# Side chains at a nanobody's interface with a Klebsiella regulator

The starting design is a nanobody modelled against a helix-turn-helix transcriptional regulator from Klebsiella. Its CDR loops and part of its framework rest across a patch of target helices and the loops beside them.

Target sequence: MNIKPSGELGKKLKSIRVSEGISQSVLSDLTGISISTIKKYESGIIEPGGVTLRRFTTHQSFKKYTLWLMSDETSEAAGQVAPRLNFDEGDTNEH

Starting nanobody: QVQLVESGGGLVQAGGSLRLSCAASGFTVSSYWMHWYRQAPGKEREWVAAISPGDGITHYADSVKGRFTISRDNAKNTVYLQMNSLKPEDTAVYYCNVGIPQRGLTLADYWGQGTQVTVSS

Modelled complex:
Amino acid sequence: MNIKPSGELGKKLKSIRVSEGISQSVLSDLTGISISTIKKYESGIIEPGGVTLRRFTTHQSFKKYTLWLMSDETSEAAGQVAPRLNFDEGDTNEH
Amino acid sequence: QVQLVESGGGLVQAGGSLRLSCAASGFTVSSYWMHWYRQAPGKEREWVAAISPGDGITHYADSVKGRFTISRDNAKNTVYLQMNSLKPEDTAVYYCNVGIPQRGLTLADYWGQGTQVTVSS
């Protein structure tokens, strides 16, 4: 049994941020989440909680990722998308 | 080659207005988040405004909300910052910025040279 945080939600948040082309500092300014907390989510040190997830799912610029963030699904009819990553899929570096 | 060139800065009295321009080359401004930052002497660079790709949704730091407007002209590949009701505390070098996604879930940050805005009391 794996007792470490999976980091799956943190990696998804990083994918959203990078696909949008914004820095951790800009994401902090847009969402109100401290830059140190964003760094911890993206590195997998801690898992995002409900308050953090609500800041993304209710944000005017990020709510389009809500379905994908929470359930790995998309819906064109509902305007719900996955992050578009326009680079080689084989790169999995974490920071 | 990505380049960002700011212009339109200058000296203005408090209460006045200025419009900054950021001419971009090497990429399409509507495809990425475009940002304005500023740095006053002795202070850290602070974020001012952003405009999202595609839909062009705008966001502002609390200190400039209602006074500054970010916009873009896709035909000219240019981003603007309209600054109204200027205050002496708005005095800073203003920078245009874009982050372009790279391999490994990283960003390449590009910055312009900056344009000075001085607001006299």
């Amino acid at each position: 049994m794996n007792i470490k945080p999976s980091g799956e939600l943190g990696k998804k948040l990083k994918s959203i941020r990078v696909s949008e082309g914004i820095s951790q500092s800009v994401l902090s300014d847009l969402t109100g989440i401290s830059i140190s907390t964003i760094k911890k989510y993206e590195s997998g040190i801690i898992e995002p909680g409900g308050v953090t997830l609500r800041r993304f799912t209710t944000h005017q610029s990020f709510k389009k990722y809500t379905l994908w963030l929470m359930s790995d699904e998309t819906s064109e009819a509902a305007g719900q998308v996955a992050p578009r990553l326009n680079f080689d899929e084989g790169d999995t570096n974490e920071h | 080659q990505v380049q960002l060139v700011e212009s339109g800065g200058g000296l203005v009295q408090a209460g006045g207005s200025l419009r900054l321009s950021c001419a971009a080359s090497g990429f399409t401004v509507s495809s990425y988040w475009m940002h304005w930052y500023r740095q006053a002497p002795g202070k850290e660079r602070e974020w001012v405004a952003a405009i999202s790709p595609g839909d062009g949704i705008t966001h502002y730091a609390d200190s400039v909300k209602g006074r500054f407007t970010i916009s873009r002209d896709n035909a000219k590949n240019t981003v603007y910052l309209q600054m109204n009701s200027l205050k002496p505390e708005d005095t800073a070098v203003y920078y245009c910025n874009v982050g372009i996604p790279q391999r490994g879930l990283t960003l390449a940050d590009y910055w312009g040279q900056g344009t000075q805005v001085t607001v006299s009391s």

All structures and binding effects described here are computed, and none has been measured. Residues are numbered sequentially along each chain, not by an antibody scheme.

In CDR1, Trp33 hydrogen-bonds to target Glu20 and lies against Ile22, Leu30, Ser61 and Phe62, while the binder's His35 meets target Val26. Framework Trp47 covers target Asp29 and Leu30. From CDR2, Ile57 reaches target Gln60, and His59 touches target Leu30 and hydrogen-bonds to Ser61. CDR3 gathers Pro101, Leu105 and Leu107 around target Val18, and its Arg103 forms a salt bridge with target Asp88.

Each step makes one substitution in the reference, meaning the best nanobody so far, and is judged against it.

## Leu107Ile

Leu107 in CDR3 rests on target Val18, Gly21 and Ile22. What happens when its isomer, isoleucine, takes over?

Prediction: The substitution is predicted to strengthen binding, and it enters the reference. Ile107 touches the same residues, while binder Arg103 loses its salt bridge to target Asp88 and binder Leu105 leaves target Lys14. Branching nearer the backbone may suit this nonpolar patch, though the contacts alone do not explain the gain.

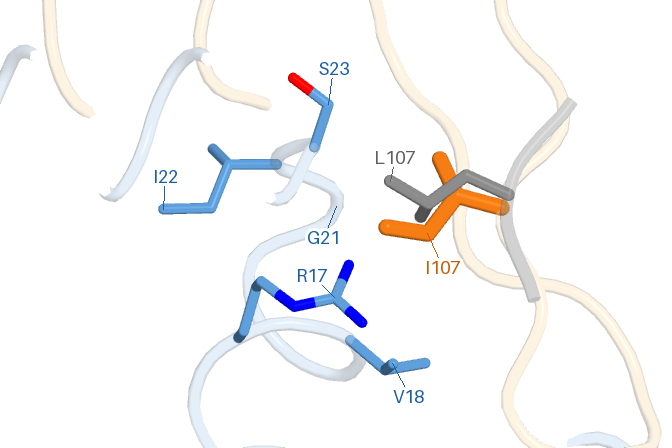
Leu107Ile, with the old side chain in gray, the new one in orange, and target Arg17, Val18, Gly21, Ile22 and Ser23 in blue. Dashes in these pictures mark polar contacts in a single prediction; the description keeps to bonds found in a majority of the models.

## Gly99Ala

Gly99 in CDR3 only grazes target Gly21. What does adding alanine's methyl group do?

Prediction: Binding is expected to weaken, so glycine stays. Ala99 makes the same faint contact, which leaves the loss unexplained. Space may be tight here, or the loop may need a backbone shape that glycine adopts more easily.

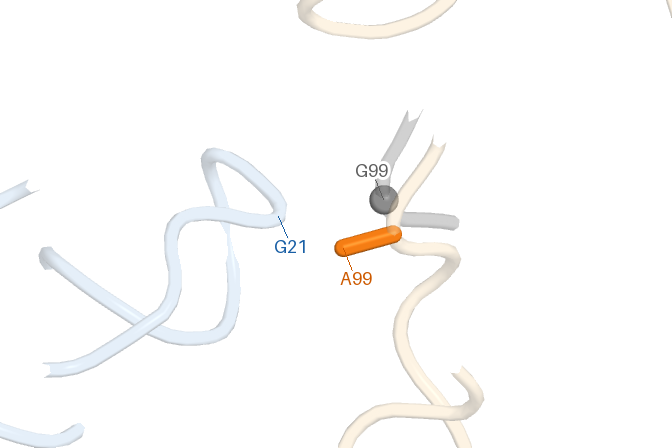
Gly99Ala beside target Gly21.

## Ile57Thr

Ile57 in CDR2 leans against target Gln60. How does the smaller, polar threonine compare?

Prediction: Modelled binding is about the same, and the reference keeps isoleucine. Thr57 still meets Gln60. Binder Trp47 loses contact with target Leu30, and binder His59 loses its hydrogen bond to target Ser61, apparently at little net cost.

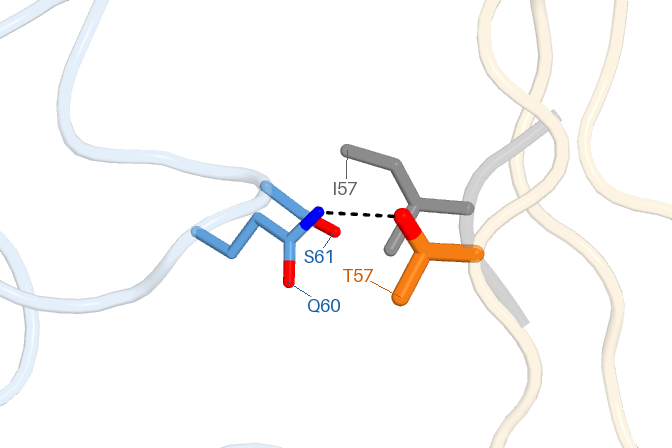
Ile57Thr with target Gln60 and Ser61.

## Ile57Tyr

What if the same Ile57, lying against target Gln60, becomes a large aromatic tyrosine?

Prediction: No appreciable change in binding is predicted, and Ile57 remains. Tyr57 also rests on Gln60. Since isoleucine, threonine and tyrosine fare alike, this contact probably asks little of side-chain size or polarity.

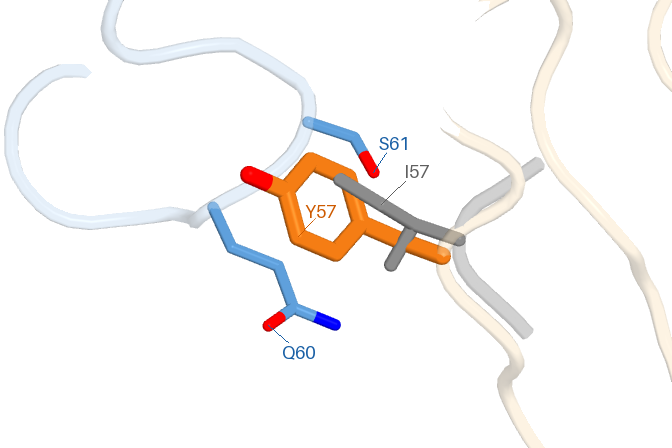
Ile57Tyr with target Gln60 and Ser61.

## Pro101Thr

In the reference, Pro101 of CDR3 sits against target Val18, Ser19, Gly21 and Phe87. What follows from trading its ring for threonine?

Prediction: This is predicted to weaken binding and is set aside. Thr101 merely brushes Val18, Gly21 and Phe87, although binder Trp33 gains a hydrogen bond to the backbone of target Glu20. Proline probably supplies both a compact packing surface and a restraint on the loop.

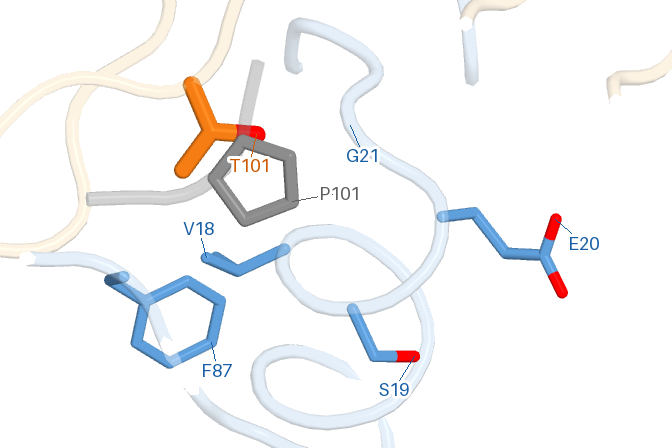
Pro101Thr with target Val18, Ser19, Glu20, Gly21 and Phe87.

## Gly99His

Gly99 has no side chain to extend its slight contact with target Gly21. How does a histidine ring fare at this CDR3 position?

Prediction: Computed binding weakens sharply, and glycine is retained. The variant cannot be placed reliably on the target, so its contacts are unknown. With alanine unfavorable and histidine much more so, a shortage of room is a plausible cause.

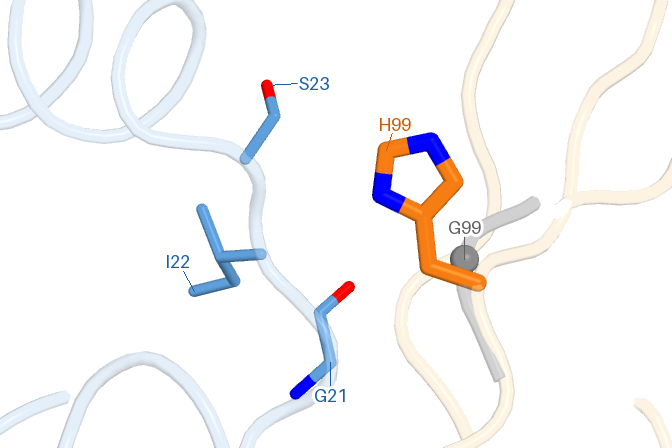
Gly99His near target Gly21, Ile22 and Ser23.

## Ser52Thr

Ser52 in CDR2 lightly touches target Ser61. Threonine keeps the hydroxyl and adds a methyl group; does that matter?

Prediction: Threonine is predicted to strengthen binding and is carried forward with Ile107. Its own contact with Ser61 stays slight, but framework Trp47 now also reaches target Val26. The benefit may be indirect, with the branched side chain settling neighboring binder residues.

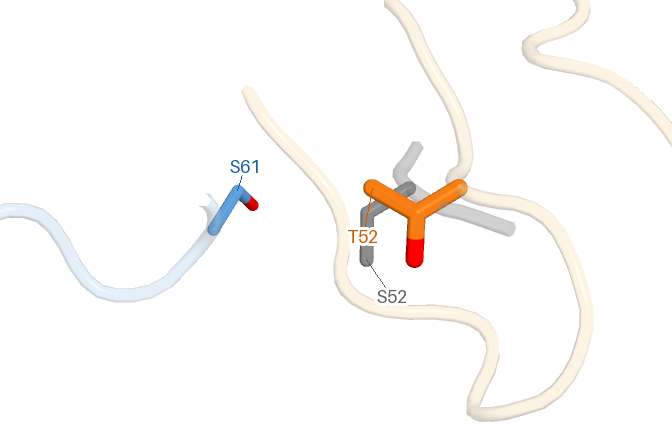
Ser52Thr beside target Ser61.

## Asp109Phe

Asp109 in CDR3 makes no lasting contact with the target. What comes of exchanging its negative charge for a phenylalanine ring?

Prediction: Stronger binding is expected, and Phe109 joins the reference. The ring lies on target Ile22 and Ser23, next to the patch covered by binder Ile107. It likely helps by burying surface that the short, water-loving aspartate leaves open.

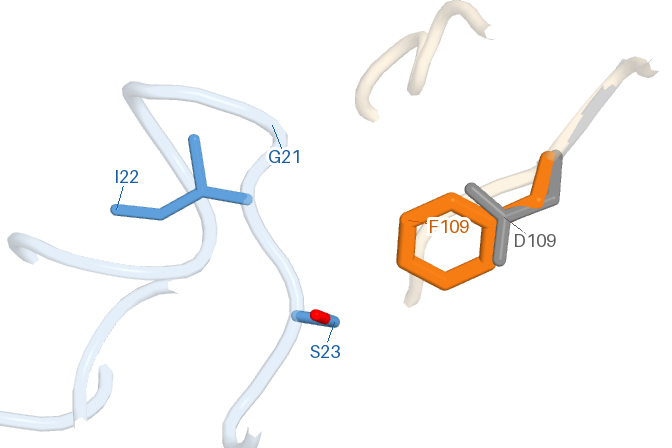
Asp109Phe with target Gly21, Ile22 and Ser23.

## Pro101Asn

Pro101 of CDR3 now rests on target Ser19 and Gly21. What does asparagine, with its polar amide, do here?

Prediction: It is predicted to weaken binding greatly, so proline stays. Asn101 has no consistent hold on the target, and the nanobody shifts position. As with threonine, losing the ring may loosen the loop shape that fits this surface.

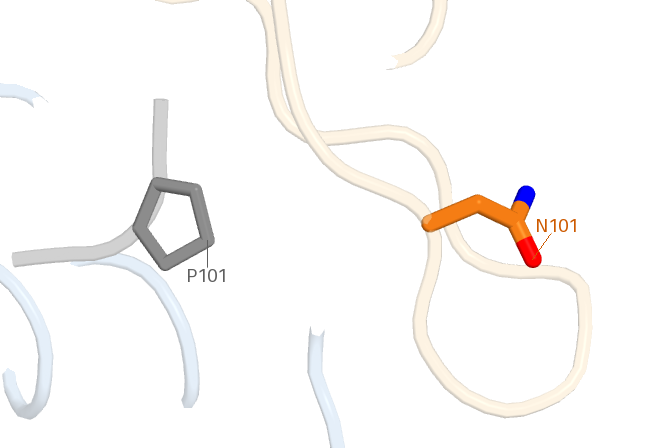
Pro101Asn, with the old binder laid onto the new pose and no target residue near enough to draw.

## Trp33Tyr

Trp33 in CDR1 hydrogen-bonds to target Glu20 and nestles among Glu20, Ile22, Leu30, Ser61 and Phe62. How does another aromatic residue, tyrosine, compare?

Prediction: A large loss in binding is computed, and tryptophan is kept. Tyr33 still touches Glu20, Ile22 and Leu30, but it hydrogen-bonds to Ser61 instead of Glu20 and no longer reaches Phe62. The broader indole seems better able to span this site while donating a hydrogen bond to the glutamate.

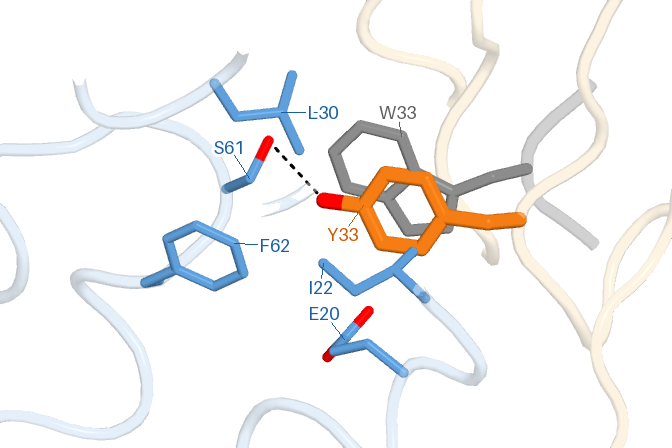
Trp33Tyr among target Glu20, Ile22, Leu30, Ser61 and Phe62.

## Asp55Gly

Asp55 in CDR2 has no regular partner on the target. What happens when glycine removes its side chain?

Prediction: Binding is expected to hold about level, and the reference is unchanged. Gly55 does not engage the target either, which suggests that the charge here matters little to the interface.

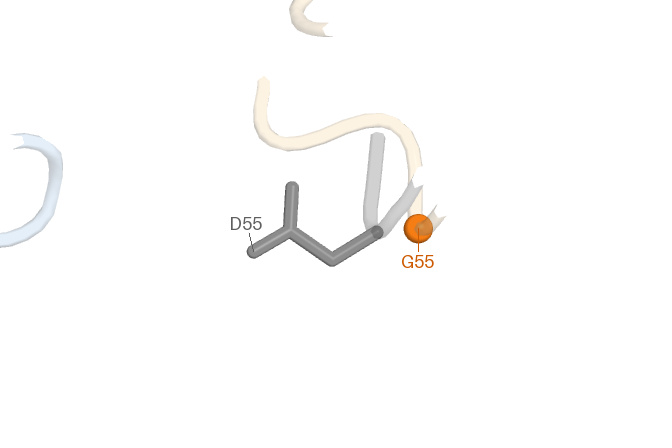
Asp55Gly, with no target residue close enough to show.

## Phe109Thr

Phe109 in CDR3 covers target Ile22 and Ser23. What is the effect of a small, branched threonine in its place?

Prediction: The change is predicted to weaken binding, so Phe109 remains. Like the original aspartate, Thr109 fails to stay in touch with the target. This suggests that phenylalanine contributes through its ring, beyond simply removing a charge.

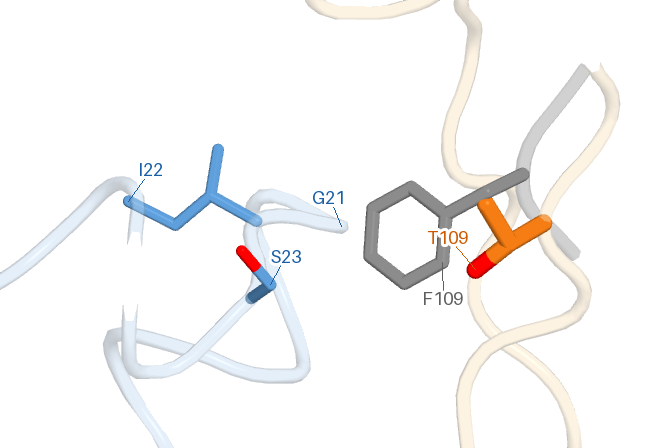
Phe109Thr with target Gly21, Ile22 and Ser23.

## Ile107Gln

Ile107 in CDR3 sits on target Val18, Gly21 and Ile22. How does glutamine, which can form hydrogen bonds, fare there?

Prediction: Modelled binding is far weaker, and isoleucine stays. Gln107 still touches Val18 and Gly21, and it hydrogen-bonds to target Arg17 and the backbone of Ile22. Binder Pro101 also regains target Phe87. The new bonds probably cannot repay the cost of stripping water from an amide and giving up nonpolar contact with Ile22.

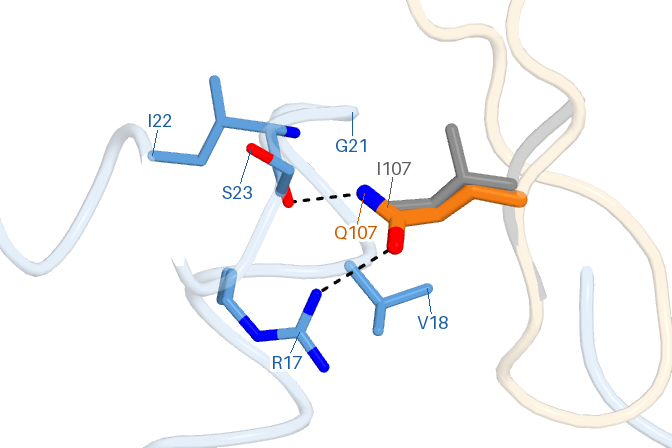
Ile107Gln with target Arg17, Val18, Gly21, Ile22 and Ser23.

## Ala108Val

Ala108 lies between Ile107 and Phe109 in CDR3 but has no persistent target contact. Does a bulkier valine make a difference?

Prediction: Computed binding hardly moves, and alanine is retained. Val108 finds no partner either, perhaps because this side chain points away from the surface its neighbors cover.

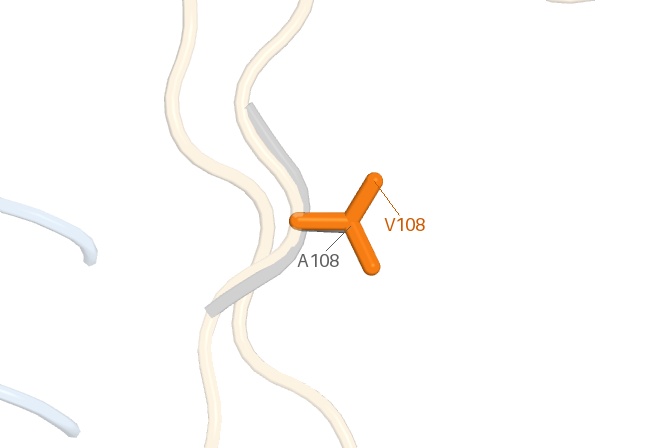
Ala108Val, with no target residue within drawing range.

## Arg103Pro

Arg103 in CDR3 lies against target Phe87 in the reference. What if this long, charged residue becomes a rigid proline?

Prediction: Binding is predicted to stay much the same, and Arg103 remains. Pro103 also meets Phe87, so the positive charge appears dispensable for this contact.

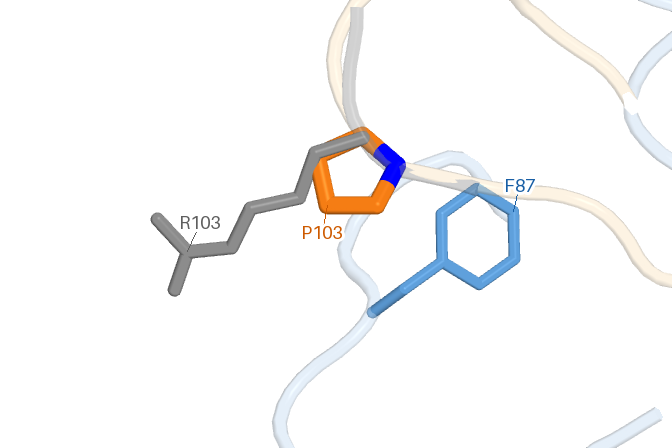
Arg103Pro beside target Phe87.

## Pro53Leu

Pro53 in CDR2 just skims target Glu20. What does a longer, more flexible leucine bring?

Prediction: Expected binding is essentially unchanged, and the substitution is not adopted. Leu53 is equally peripheral to Glu20. Binder Arg103 recovers its salt bridge to target Asp88 without evident benefit, another hint that this pairing counts for little.

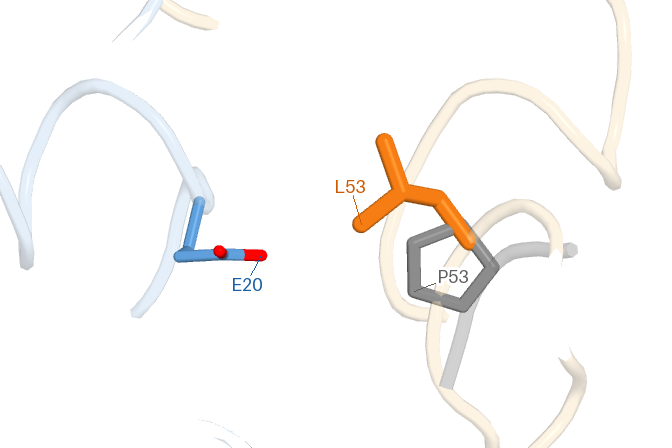
Pro53Leu beside target Glu20.

## Trp33Leu

Trp33 spans target Ile22, Leu30, Ser61 and Phe62 while hydrogen-bonding to Glu20. How does a purely nonpolar leucine do at this CDR1 position?

Prediction: Leucine is predicted to weaken binding severely and is discarded. No trustworthy arrangement of the complex emerges, so the reason is uncertain. Leucine lacks both the flat ring and the side-chain hydrogen-bond donor, and hydrophobicity alone appears insufficient.

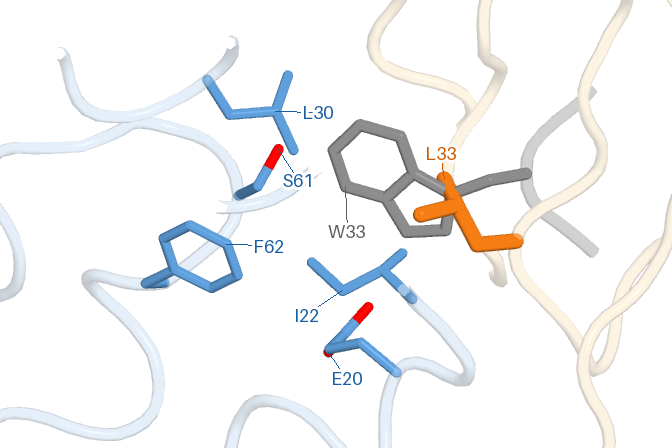
Trp33Leu with target Glu20, Ile22, Leu30, Ser61 and Phe62.

## Trp33Thr

What if Trp33, with its bond to target Glu20 and its contacts with Ile22, Leu30, Ser61 and Phe62, becomes a small, hydroxyl-bearing threonine?

Prediction: Weaker binding is computed, and Trp33 stays. Thr33 hydrogen-bonds to the Glu20 backbone and otherwise touches only Ile22. Binder Leu105 trades target Val18 for Lys11, binder Trp47 loses target Leu30, and binder Pro101 loses target Gly21. Removing the indole seems to unsettle the wider interface, though the contacts do not make clear why threonine costs less than tyrosine or leucine.

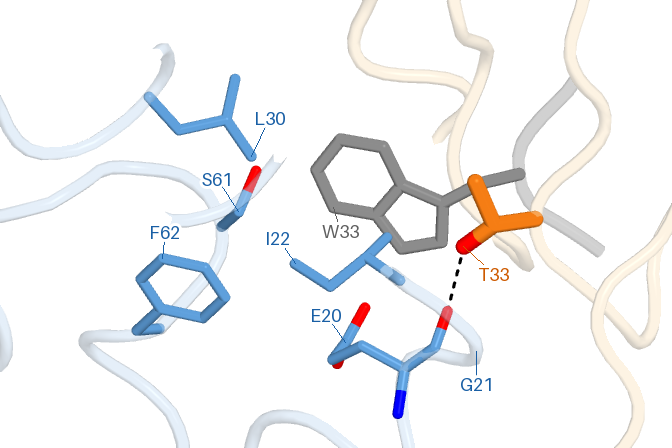
Trp33Thr with target Glu20, Gly21, Ile22, Leu30, Ser61 and Phe62.

## Ser52Thr, Leu107Ile and Asp109Phe together

The best design carries these three substitutions. It is predicted to bind far more strongly than the starting nanobody, with moderate confidence in the modelled interface.

Final nanobody: QVQLVESGGGLVQAGGSLRLSCAASGFTVSSYWMHWYRQAPGKEREWVAAITPGDGITHYADSVKGRFTISRDNAKNTVYLQMNSLKPEDTAVYYCNVGIPQRGLTIAFYWGQGTQVTVSS

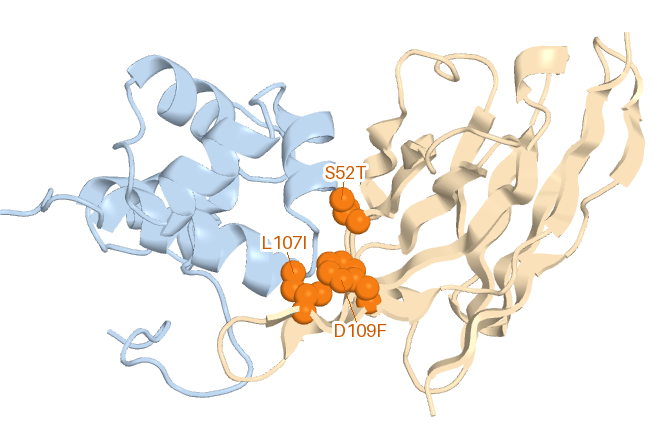
The whole final complex, with the target in pale blue, the binder in pale orange, and side chains that differ from the start as orange spheres.

What does this target want from a binder?

The predictions favor tryptophan at binder position 33, where it bonds to target Glu20 and covers the nonpolar surface of Ile22, Leu30 and Phe62. In CDR3 they favor glycine at 99, proline at 101, isoleucine at 107 against target Val18, Gly21 and Ile22, and phenylalanine at 109 over target Ile22 and Ser23. Threonine is preferred to serine at 52, possibly for indirect support. Binder His35, Trp47, His59 and Leu105 also line the interface, but no step tests them.

Binder positions 53, 55, 57, 103 and 108 tolerate the substitutions tried without gaining from them. The predictions argue against replacing Trp33 or Pro101, adding a side chain at 99, putting a small polar residue at 109, or trading nonpolar packing at 107 for hydrogen bonds.